# Reshaping an antibody against ribosomal protein bL12

An arginine projects from a helix of large ribosomal subunit protein bL12 from Xylella fastidiosa, beside a short loop of glycine and leucine. This surface is the target for an antibody Fv, whose residues are numbered sequentially along each chain. All structures and shifts in binding described here come from computation, not experiment.

Target sequence: MSLTNEKIVEAIAEKSIMEVMELVKAIEDRFGVSAAAPVMVSGSAAAAAPVEEQTEFTVTLKEAGAKKVEVIKAVRAVTGLGLKEAKDLTEAGGILKEAVSKEEAEKIKKELEAAGATVEVK

Starting antibody: VH: EVQLVQSGAEVKKPGESLKISCKGSGYTSTGENIGWVRQMPGKGLEWMGIIDIYDSFIRYSPSFQGQVTISADKSITTAYLQWSSLKASDTAMYYCARVLDGGSKIYWGQGTLVTVSS VL: DIVMTQTPLSSPVTLGQPASISCRSSQSLGYGDLPAQLSWLQQRPGQPPRLLIYDASNRESGVPDRFSGSGAGTDFTLKISRVEAEDVGVYYCMQEYQLPFTFGGGTKVEIK

Predicted starting complex, target first:
Amino acid sequence: MSLTNEKIVEAIAEKSIMEVMELVKAIEDRFGVSAAAPVMVSGSAAAAAPVEEQTEFTVTLKEAGAKKVEVIKAVRAVTGLGLKEAKDLTEAGGILKEAVSKEEAEKIKKELEAAGATVEVK
Amino acid sequence: EVQLVQSGAEVKKPGESLKISCKGSGYTSTGENIGWVRQMPGKGLEWMGIIDIYDSFIRYSPSFQGQVTISADKSITTAYLQWSSLKASDTAMYYCARVLDGGSKIYWGQGTLVTVSS
Amino acid sequence: DIVMTQTPLSSPVTLGQPASISCRSSQSLGYGDLPAQLSWLQQRPGQPPRLLIYDASNRESGVPDRFSGSGAGTDFTLKISRVEAEDVGVYYCMQEYQLPFTFGGGTKVEIK
Repeated sequence: MSLTNEKIVEAIAEKSIMEVMELVKAIEDRFGVSAAAPVMVSGSAAAAAPVEEQTEFTVTLKEAGAKKVEVIKAVRAVTGLGLKEAKDLTEAGGILKEAVSKEEAEKIKKELEAAGATVEVK
Repeated sequence: EVQLVQSGAEVKKPGESLKISCKGSGYTSTGENIGWVRQMPGKGLEWMGIIDIYDSFIRYSPSFQGQVTISADKSITTAYLQWSSLKASDTAMYYCARVLDGGSKIYWGQGTLVTVSS
Repeated sequence: DIVMTQTPLSSPVTLGQPASISCRSSQSLGYGDLPAQLSWLQQRPGQPPRLLIYDASNRESGVPDRFSGSGAGTDFTLKISRVEAEDVGVYYCMQEYQLPFTFGGGTKVEIK
């Protein structure tokens, strides 16, 4: 049974970001290639020094949005704070997690954004 | 099923240092909060503090601030409770507790009995 | 710190009869439509505490239905409809509204 490209896109659209990353890795392994988009620095020497990749990230709540109670629930789940502390953090904004992996940081960001918050990963 | 396994019972003398551990298992994620609770012989429960294992952010109860050190090793999902110089009054059962759902659900380790005597 | 006042201190009960334990907090444990942040714990002799009720009224998985929690604001109640021998122990309320989390003084349930 052959799958059209459109069917493949629909299936991928239903996956989480982590599942898509695993799929990309499986595709890379099967075909011996990198699916990452090449980044060309126009006019730059190919011998540019390697850029160190950041391995620890900070997730910061910027704004709670309109669904404050839902954001408080998500902040509690992420931080383990009491209800009052989570409410105060939700209202003021601030750091949710530090020194976490890229994957965990994006998971937290996704969960908070689903609740209506604005989140920054640095 | 989440389990917390604490290190074994300790018998110590005043002035000695001690570090007891709480290892979590059954986790499906990297970020968990572990609290420490003291129960002195014949007494109730006292919250000592809580740590986020992955960023090591610690919140002590005021009466325990400066009395103990809470820490973690995220690579082995383990939280620690430490004294630099034990006193006889530190004799107690020490529980770790996993705090889920922002504090709505709390699951307890088996306890570590610490006995400090001359 | 939120003070949790628990009564009675001791509750001797005839087997098969009900028991009722009260817990009062020094301030409200709720916010908006979120459930009150109060747990009930059971500590059987020689054992660690065990979660019975969370969010004031929700029974934890595996807890018999003879245990029920109720209350809101600052006043909370744990009821055991028919006390069994295995229910002997000390019961604590615990607030998770704000850090540091705090406990009631405990209620010893025993068979008379």

In the starting model, that arginine, target R76, forms hydrogen bonds with light-chain Q37 and the backbone of heavy-chain G102. Light-chain CDR-L3 runs along target L81 to E85, while CDR-L1 covers target V69 and L83. In CDR-H2, heavy-chain D52 makes a salt bridge with target K97. Each candidate is built on the running best, initially this design.

## Heavy-chain D55Y and R59M

With heavy-chain D55Y and R59M, the candidate ranks about level with the start, so neither change is kept. The tyrosine gives up aspartate's hydrogen bond to the backbone of target E98 and rests against target V9. The methionine loses arginine's contact with target L81. Heavy-chain S29 and T30 gain hydrogen bonds to target E104, perhaps offsetting those losses.

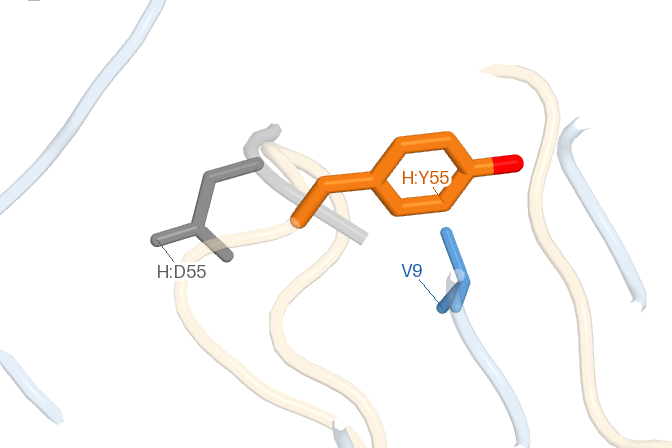
Heavy-chain D55Y beside target V9, with the old side chain gray, the new one orange and the target blue. Each close-up shows one of several predicted models, with close polar atoms joined by dashes; the discussion ignores those that don't recur across predictions.

## Light-chain E96D

Light-chain E96D leaves predicted affinity essentially unchanged and is set aside. In CDR-L3, the glutamate bonds backbone to backbone with target L83. The shorter aspartate instead engages target R76 through a salt bridge and a backbone hydrogen bond. An attractive new charge pair need not help when other contacts go.

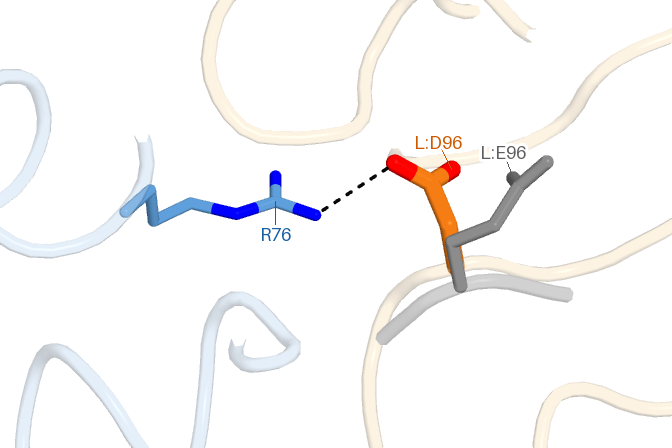
Light-chain E96D with target R76.

## Heavy-chain D52N and Y54S, light-chain E96N

Combining heavy-chain D52N and Y54S with light-chain E96N ranks slightly higher, making a new running best. Heavy-chain N52 trades the salt bridge with target K97 for a hydrogen bond to the backbone of target V78. Heavy-chain S54 hydrogen-bonds to that lysine, whereas tyrosine only grazed the target. Light-chain N96 loses the backbone bond to target L83. The small gain cannot be assigned to any one change.

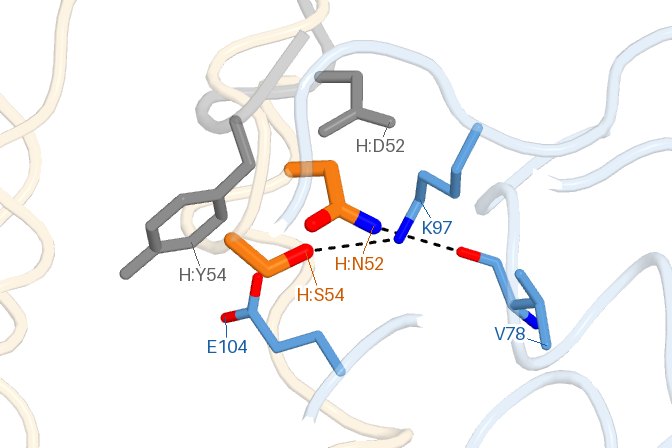
Heavy-chain D52N and Y54S among target V78, K97 and E104.

## Heavy-chain S54Y, light-chain N96E and Q98E

Heavy-chain S54Y with light-chain N96E and Q98E scores alongside the running best, which stays. The returning tyrosine forfeits serine's hydrogen bond to target K97, while light-chain E96 recovers the backbone bond to target L83, a plausibly even trade. Light-chain E98 lies against target K84 much as glutamine does.

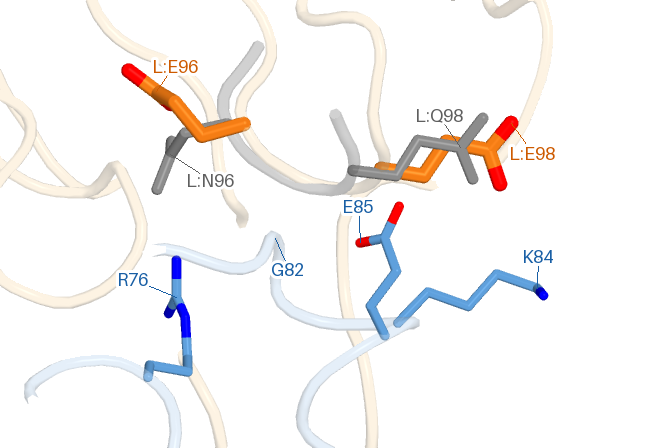
Light-chain N96E and Q98E with target R76, G82, K84 and E85.

## Light-chain N96Y

Light-chain N96Y makes no appreciable difference to the ranking and is dropped. Like asparagine, tyrosine only brushes target R76, G82 and L83, so the larger ring finds little to hold. New contacts from heavy-chain S29 and T30 to target E104 and K107 bring no evident benefit.

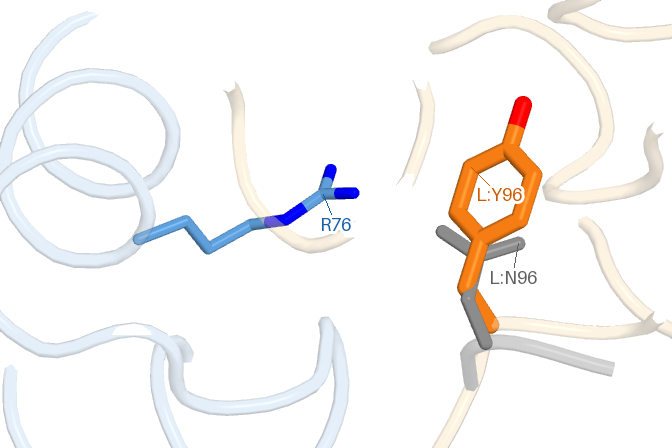
Light-chain N96Y near target R76.

## Light-chain D33L, L34V and Q98Y

Predicted affinity is far lower with light-chain D33L, L34V and Q98Y, and the candidate is discarded. Beforehand, light-chain L34 covers target V69 and L83, light-chain Q98 leans on target K84, and light-chain D33 hardly reaches the target. The altered antibody cannot be placed reliably, so its contacts are unknown. Shortening the leucine might weaken hydrophobic packing, but that is conjecture.

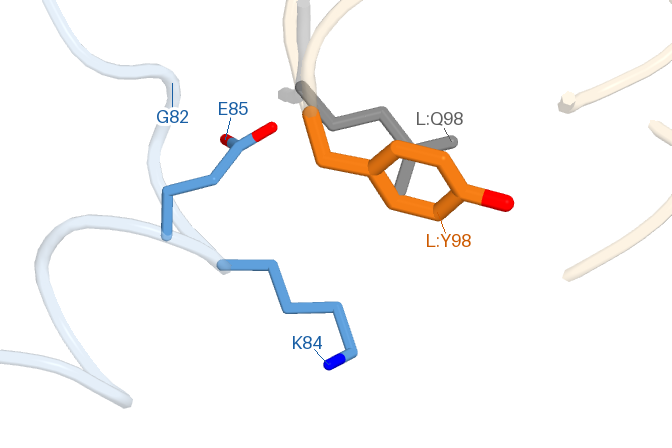
Light-chain Q98Y with target G82, K84 and E85.

## Heavy-chain F57T, light-chain N96D

The pairing of heavy-chain F57T and light-chain N96D scores above the running best and replaces it. Light-chain D96 turns glancing contacts into a salt bridge with target R76 and backbone hydrogen bonds to target R76 and L83. Neither residue at heavy-chain 57 holds the target steadily.

Aspartate made no difference earlier, when it lacked the bond to target L83. Engaging both target residues may be what matters, although the heavy-chain change could also contribute.

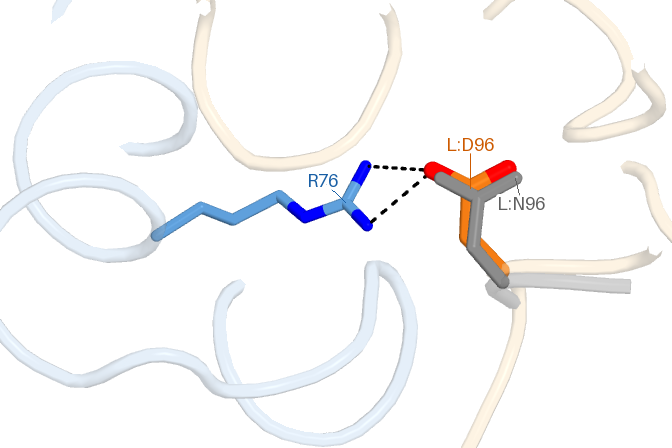
Light-chain N96D beside target R76.

## Heavy-chain G103Q, light-chain Q37D and L99R

Together, heavy-chain G103Q and light-chain Q37D and L99R rank far lower and are rejected. Light-chain D37 replaces a hydrogen bond to target R76 with a salt bridge, and light-chain R99 adds a bond to the backbone of target G80. Heavy-chain 103 remains peripheral. However, heavy-chain G102 and light-chain D96 both lose their backbone bonds to target R76, suggesting that extra charge cannot make up for disturbed geometry around the arginine.

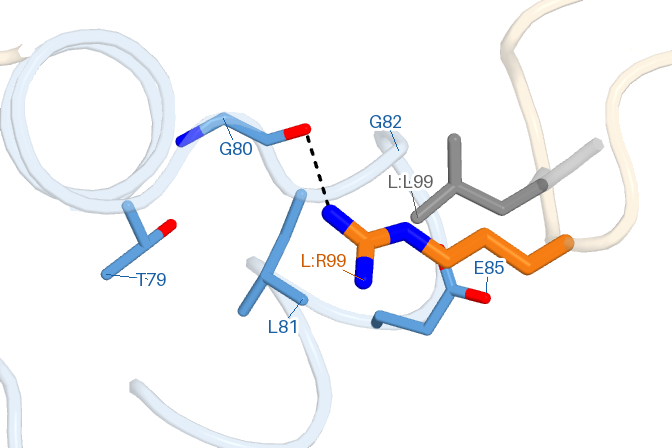
Light-chain L99R with target T79, G80, L81, G82 and E85.

## Heavy-chain N33L, light-chain L99K and F101N

The candidate carrying heavy-chain N33L with light-chain L99K and F101N scores below the running best and is not kept. Heavy-chain L33 adds contact with target A77, and light-chain K99 with target L81 and G82. Light-chain N101, though, loses the ring's contact with target G82, where the absence of a side chain allows close approach. Heavy-chain G102 also releases target R76, and heavy-chain D55 nears the similarly charged target E104. Any of these could be costly.

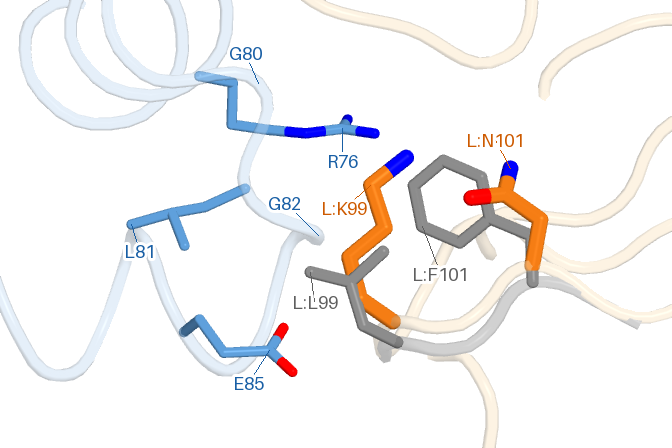
Light-chain L99K and F101N around target R76, G80, L81, G82 and E85.

## Heavy-chain N52D

Predicted affinity holds steady with heavy-chain N52D, so asparagine stays. Its hydrogen bond to target K97 becomes a salt bridge, and heavy-chain S54 also bonds to that lysine. A neutral polar partner seems to serve as well as an acid here.

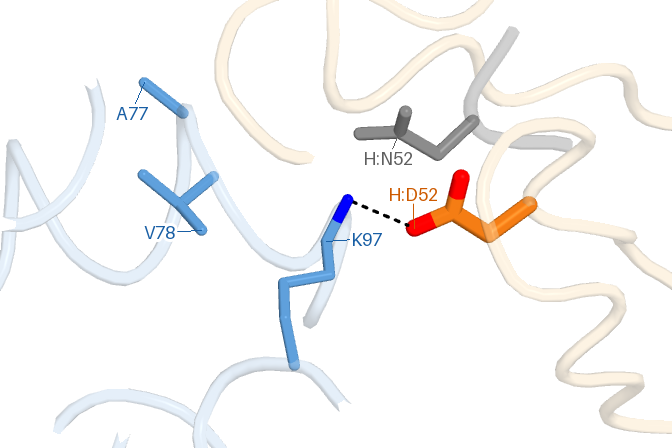
Heavy-chain N52D near target A77, V78 and K97.

## Heavy-chain S29E, R59W and D101V

Heavy-chain S29E, R59W and D101V roughly tie with the running best and go no further. Tryptophan lies against target L81 just as arginine does, suggesting that this contact needs no charge. The glutamate skims target K107 where serine skimmed target E104, and the valine only just reaches target A77. Added hydrogen bonds from CDR-H1 yield no net gain.

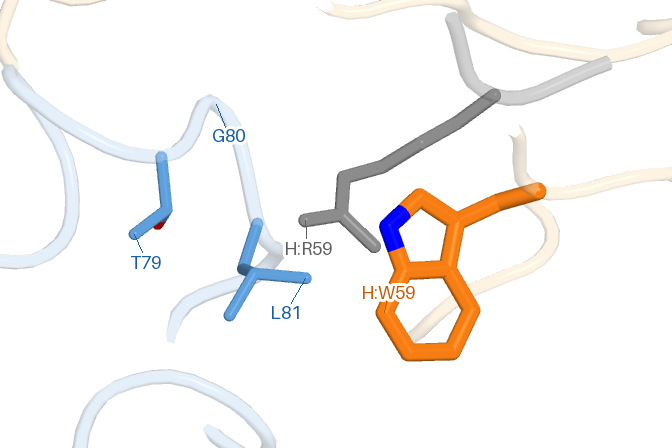
Heavy-chain R59W beside target T79, G80 and L81.

## Heavy-chain I106F, light-chain G32L and P35G

With heavy-chain I106F and light-chain G32L and P35G, predicted affinity is higher, and all three changes carry forward. Light-chain L32 puts a hydrophobic side chain against target V69, where glycine had none to offer. The other two positions have no lasting target contact before or after. Replacing proline may let CDR-L1 settle differently, but the individual contributions are not separated.

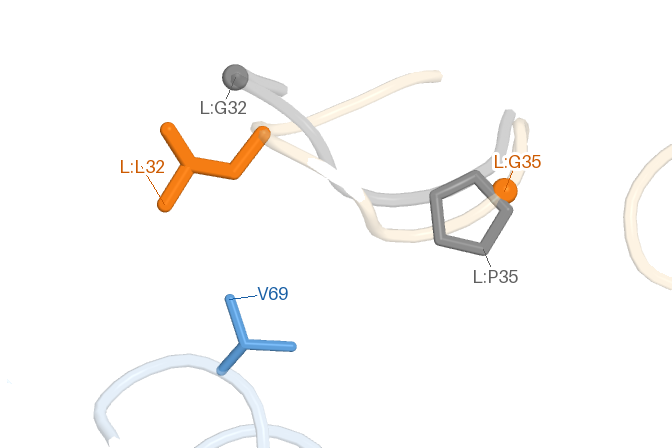
Light-chain G32L and P35G with target V69.

## Light-chain Q37K and D96N

Light-chain Q37K and D96N rank lower, leaving the running best in place. The lysine brings positive charge close to target R76, where glutamine supplied a hydrogen bond. The asparagine loses the salt bridge to that arginine along with its backbone bonds. Repulsion and lost attraction probably combine to make the site less hospitable.

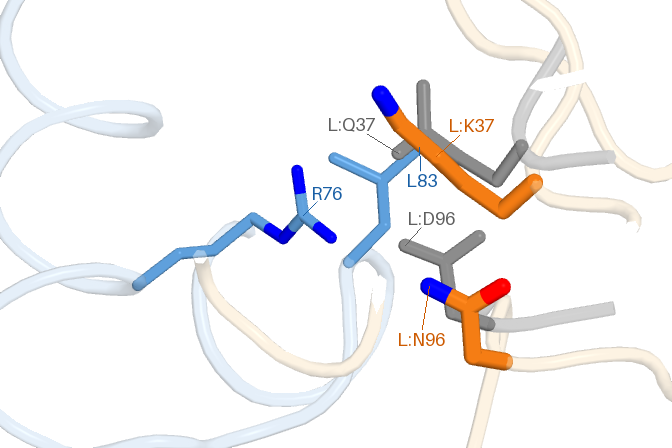
Light-chain Q37K and D96N beside target R76 and L83.

## Heavy-chain N52R and S54Y, light-chain Q98E

The ranking scarcely moves for heavy-chain N52R and S54Y plus light-chain Q98E, and none is retained. Heavy-chain R52 gains salt bridges to target E104 and E111 but sits near the positive target K97. Heavy-chain Y54 touches target E104 without serine's hydrogen bond. Light-chain E98 pairs with target K84, while light-chain L32 leaves target V69. Gains and losses appear to cancel.

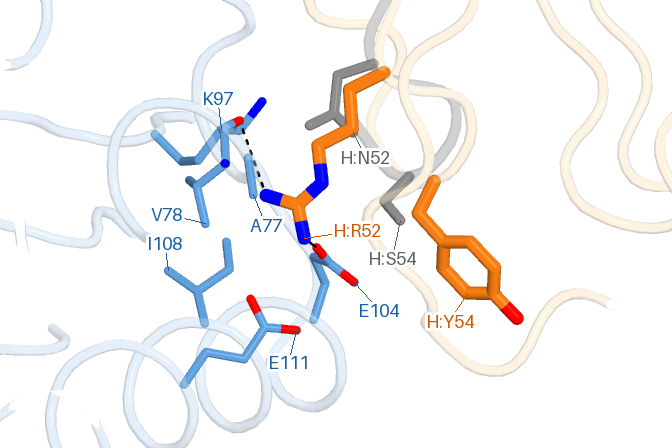
Heavy-chain N52R and S54Y among target residues including V78, K97, E104 and E111.

## Light-chain E60D

On its own, light-chain E60D ranks higher and becomes the running best. Neither acid makes a stable target contact from this CDR-L2 position. Elsewhere, heavy-chain D55 gains a salt bridge with target K97 and contact with target V100, while heavy-chain N33 leaves target G80. The effect is presumably indirect, and the contacts do not explain how it arises.

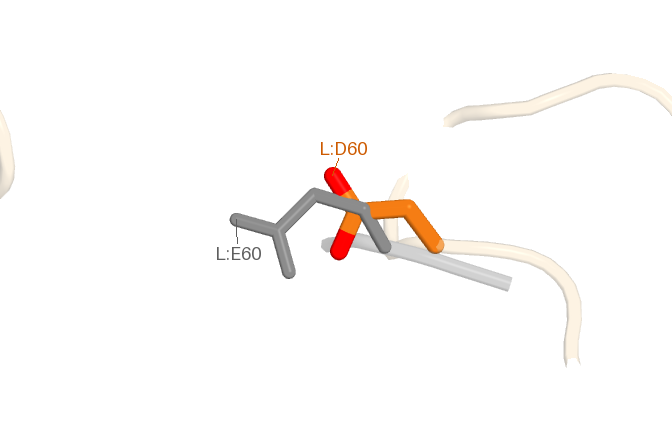
Light-chain E60D, with no target residue near enough to draw.

## Heavy-chain G31M, light-chain L34M and Q37F

Adding heavy-chain G31M with light-chain L34M and Q37F lowers predicted affinity, so the running best stands. Heavy-chain M31 newly reaches target A77, and light-chain M34 adds target I72 to leucine's contacts. Light-chain F37 lies against target R76 but cannot supply glutamine's hydrogen bond, and heavy-chain D55 loses its salt bridge to target K97. These polar losses may outweigh the added packing.

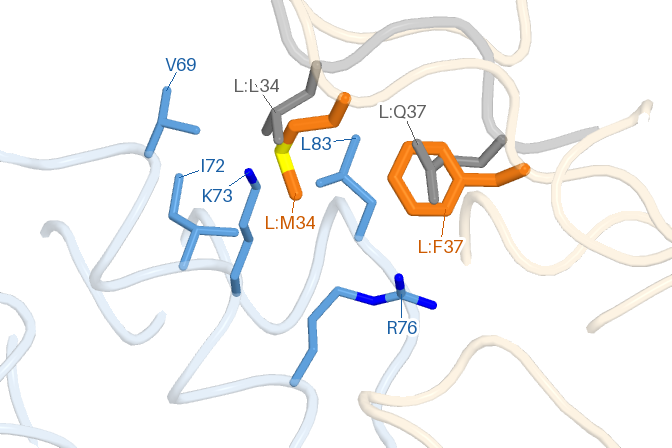
Light-chain L34M and Q37F with target V69, I72, K73, R76 and L83.

## The resulting antibody

The overall best carries heavy-chain D52N, Y54S, F57T and I106F with light-chain G32L, P35G, E60D and E96D. It ranks far above the start, and its interface is modelled with moderate confidence.

Final antibody: VH: EVQLVQSGAEVKKPGESLKISCKGSGYTSTGENIGWVRQMPGKGLEWMGIINISDSTIRYSPSFQGQVTISADKSITTAYLQWSSLKASDTAMYYCARVLDGGSKFYWGQGTLVTVSS VL: DIVMTQTPLSSPVTLGQPASISCRSSQSLGYLDLGAQLSWLQQRPGQPPRLLIYDASNRDSGVPDRFSGSGAGTDFTLKISRVEAEDVGVYYCMQDYQLPFTFGGGTKVEIK

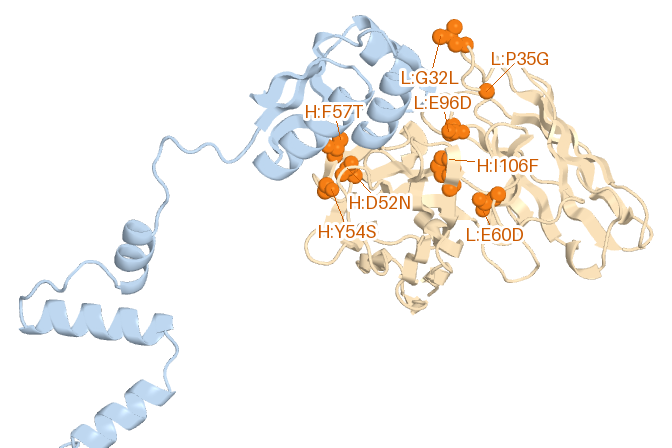
The whole final complex, with the target pale blue, the antibody pale orange and side chains that differ from the start as orange spheres.

## What this target wants from a binder

The predictions favor a polar setting for target R76: glutamine at light-chain 37, the backbone of heavy-chain G102, and aspartate at light-chain 96 when it also bonds to target L83. Every candidate replacing that glutamine ranks lower, whether with an acid, a base or an aromatic ring, though always alongside other changes.

Nearby, they favor hydrophobic cover. Light-chain L34 and Y97 meet target L83, light-chain L99 and F101 cover target L81 and G82, and light-chain Y31 lies against target I72 and K87. Toward target V78 and K97, small polar residues such as heavy-chain N52 and D55 fit, with more latitude for substitution.

The models argue against combinations that put positive charge at light-chain 37 or 99, or that sacrifice the hydrogen bond from heavy-chain G102 to target R76. Extra salt bridges or packing are no guarantee of higher predicted affinity, so each new contact should be weighed against those it displaces.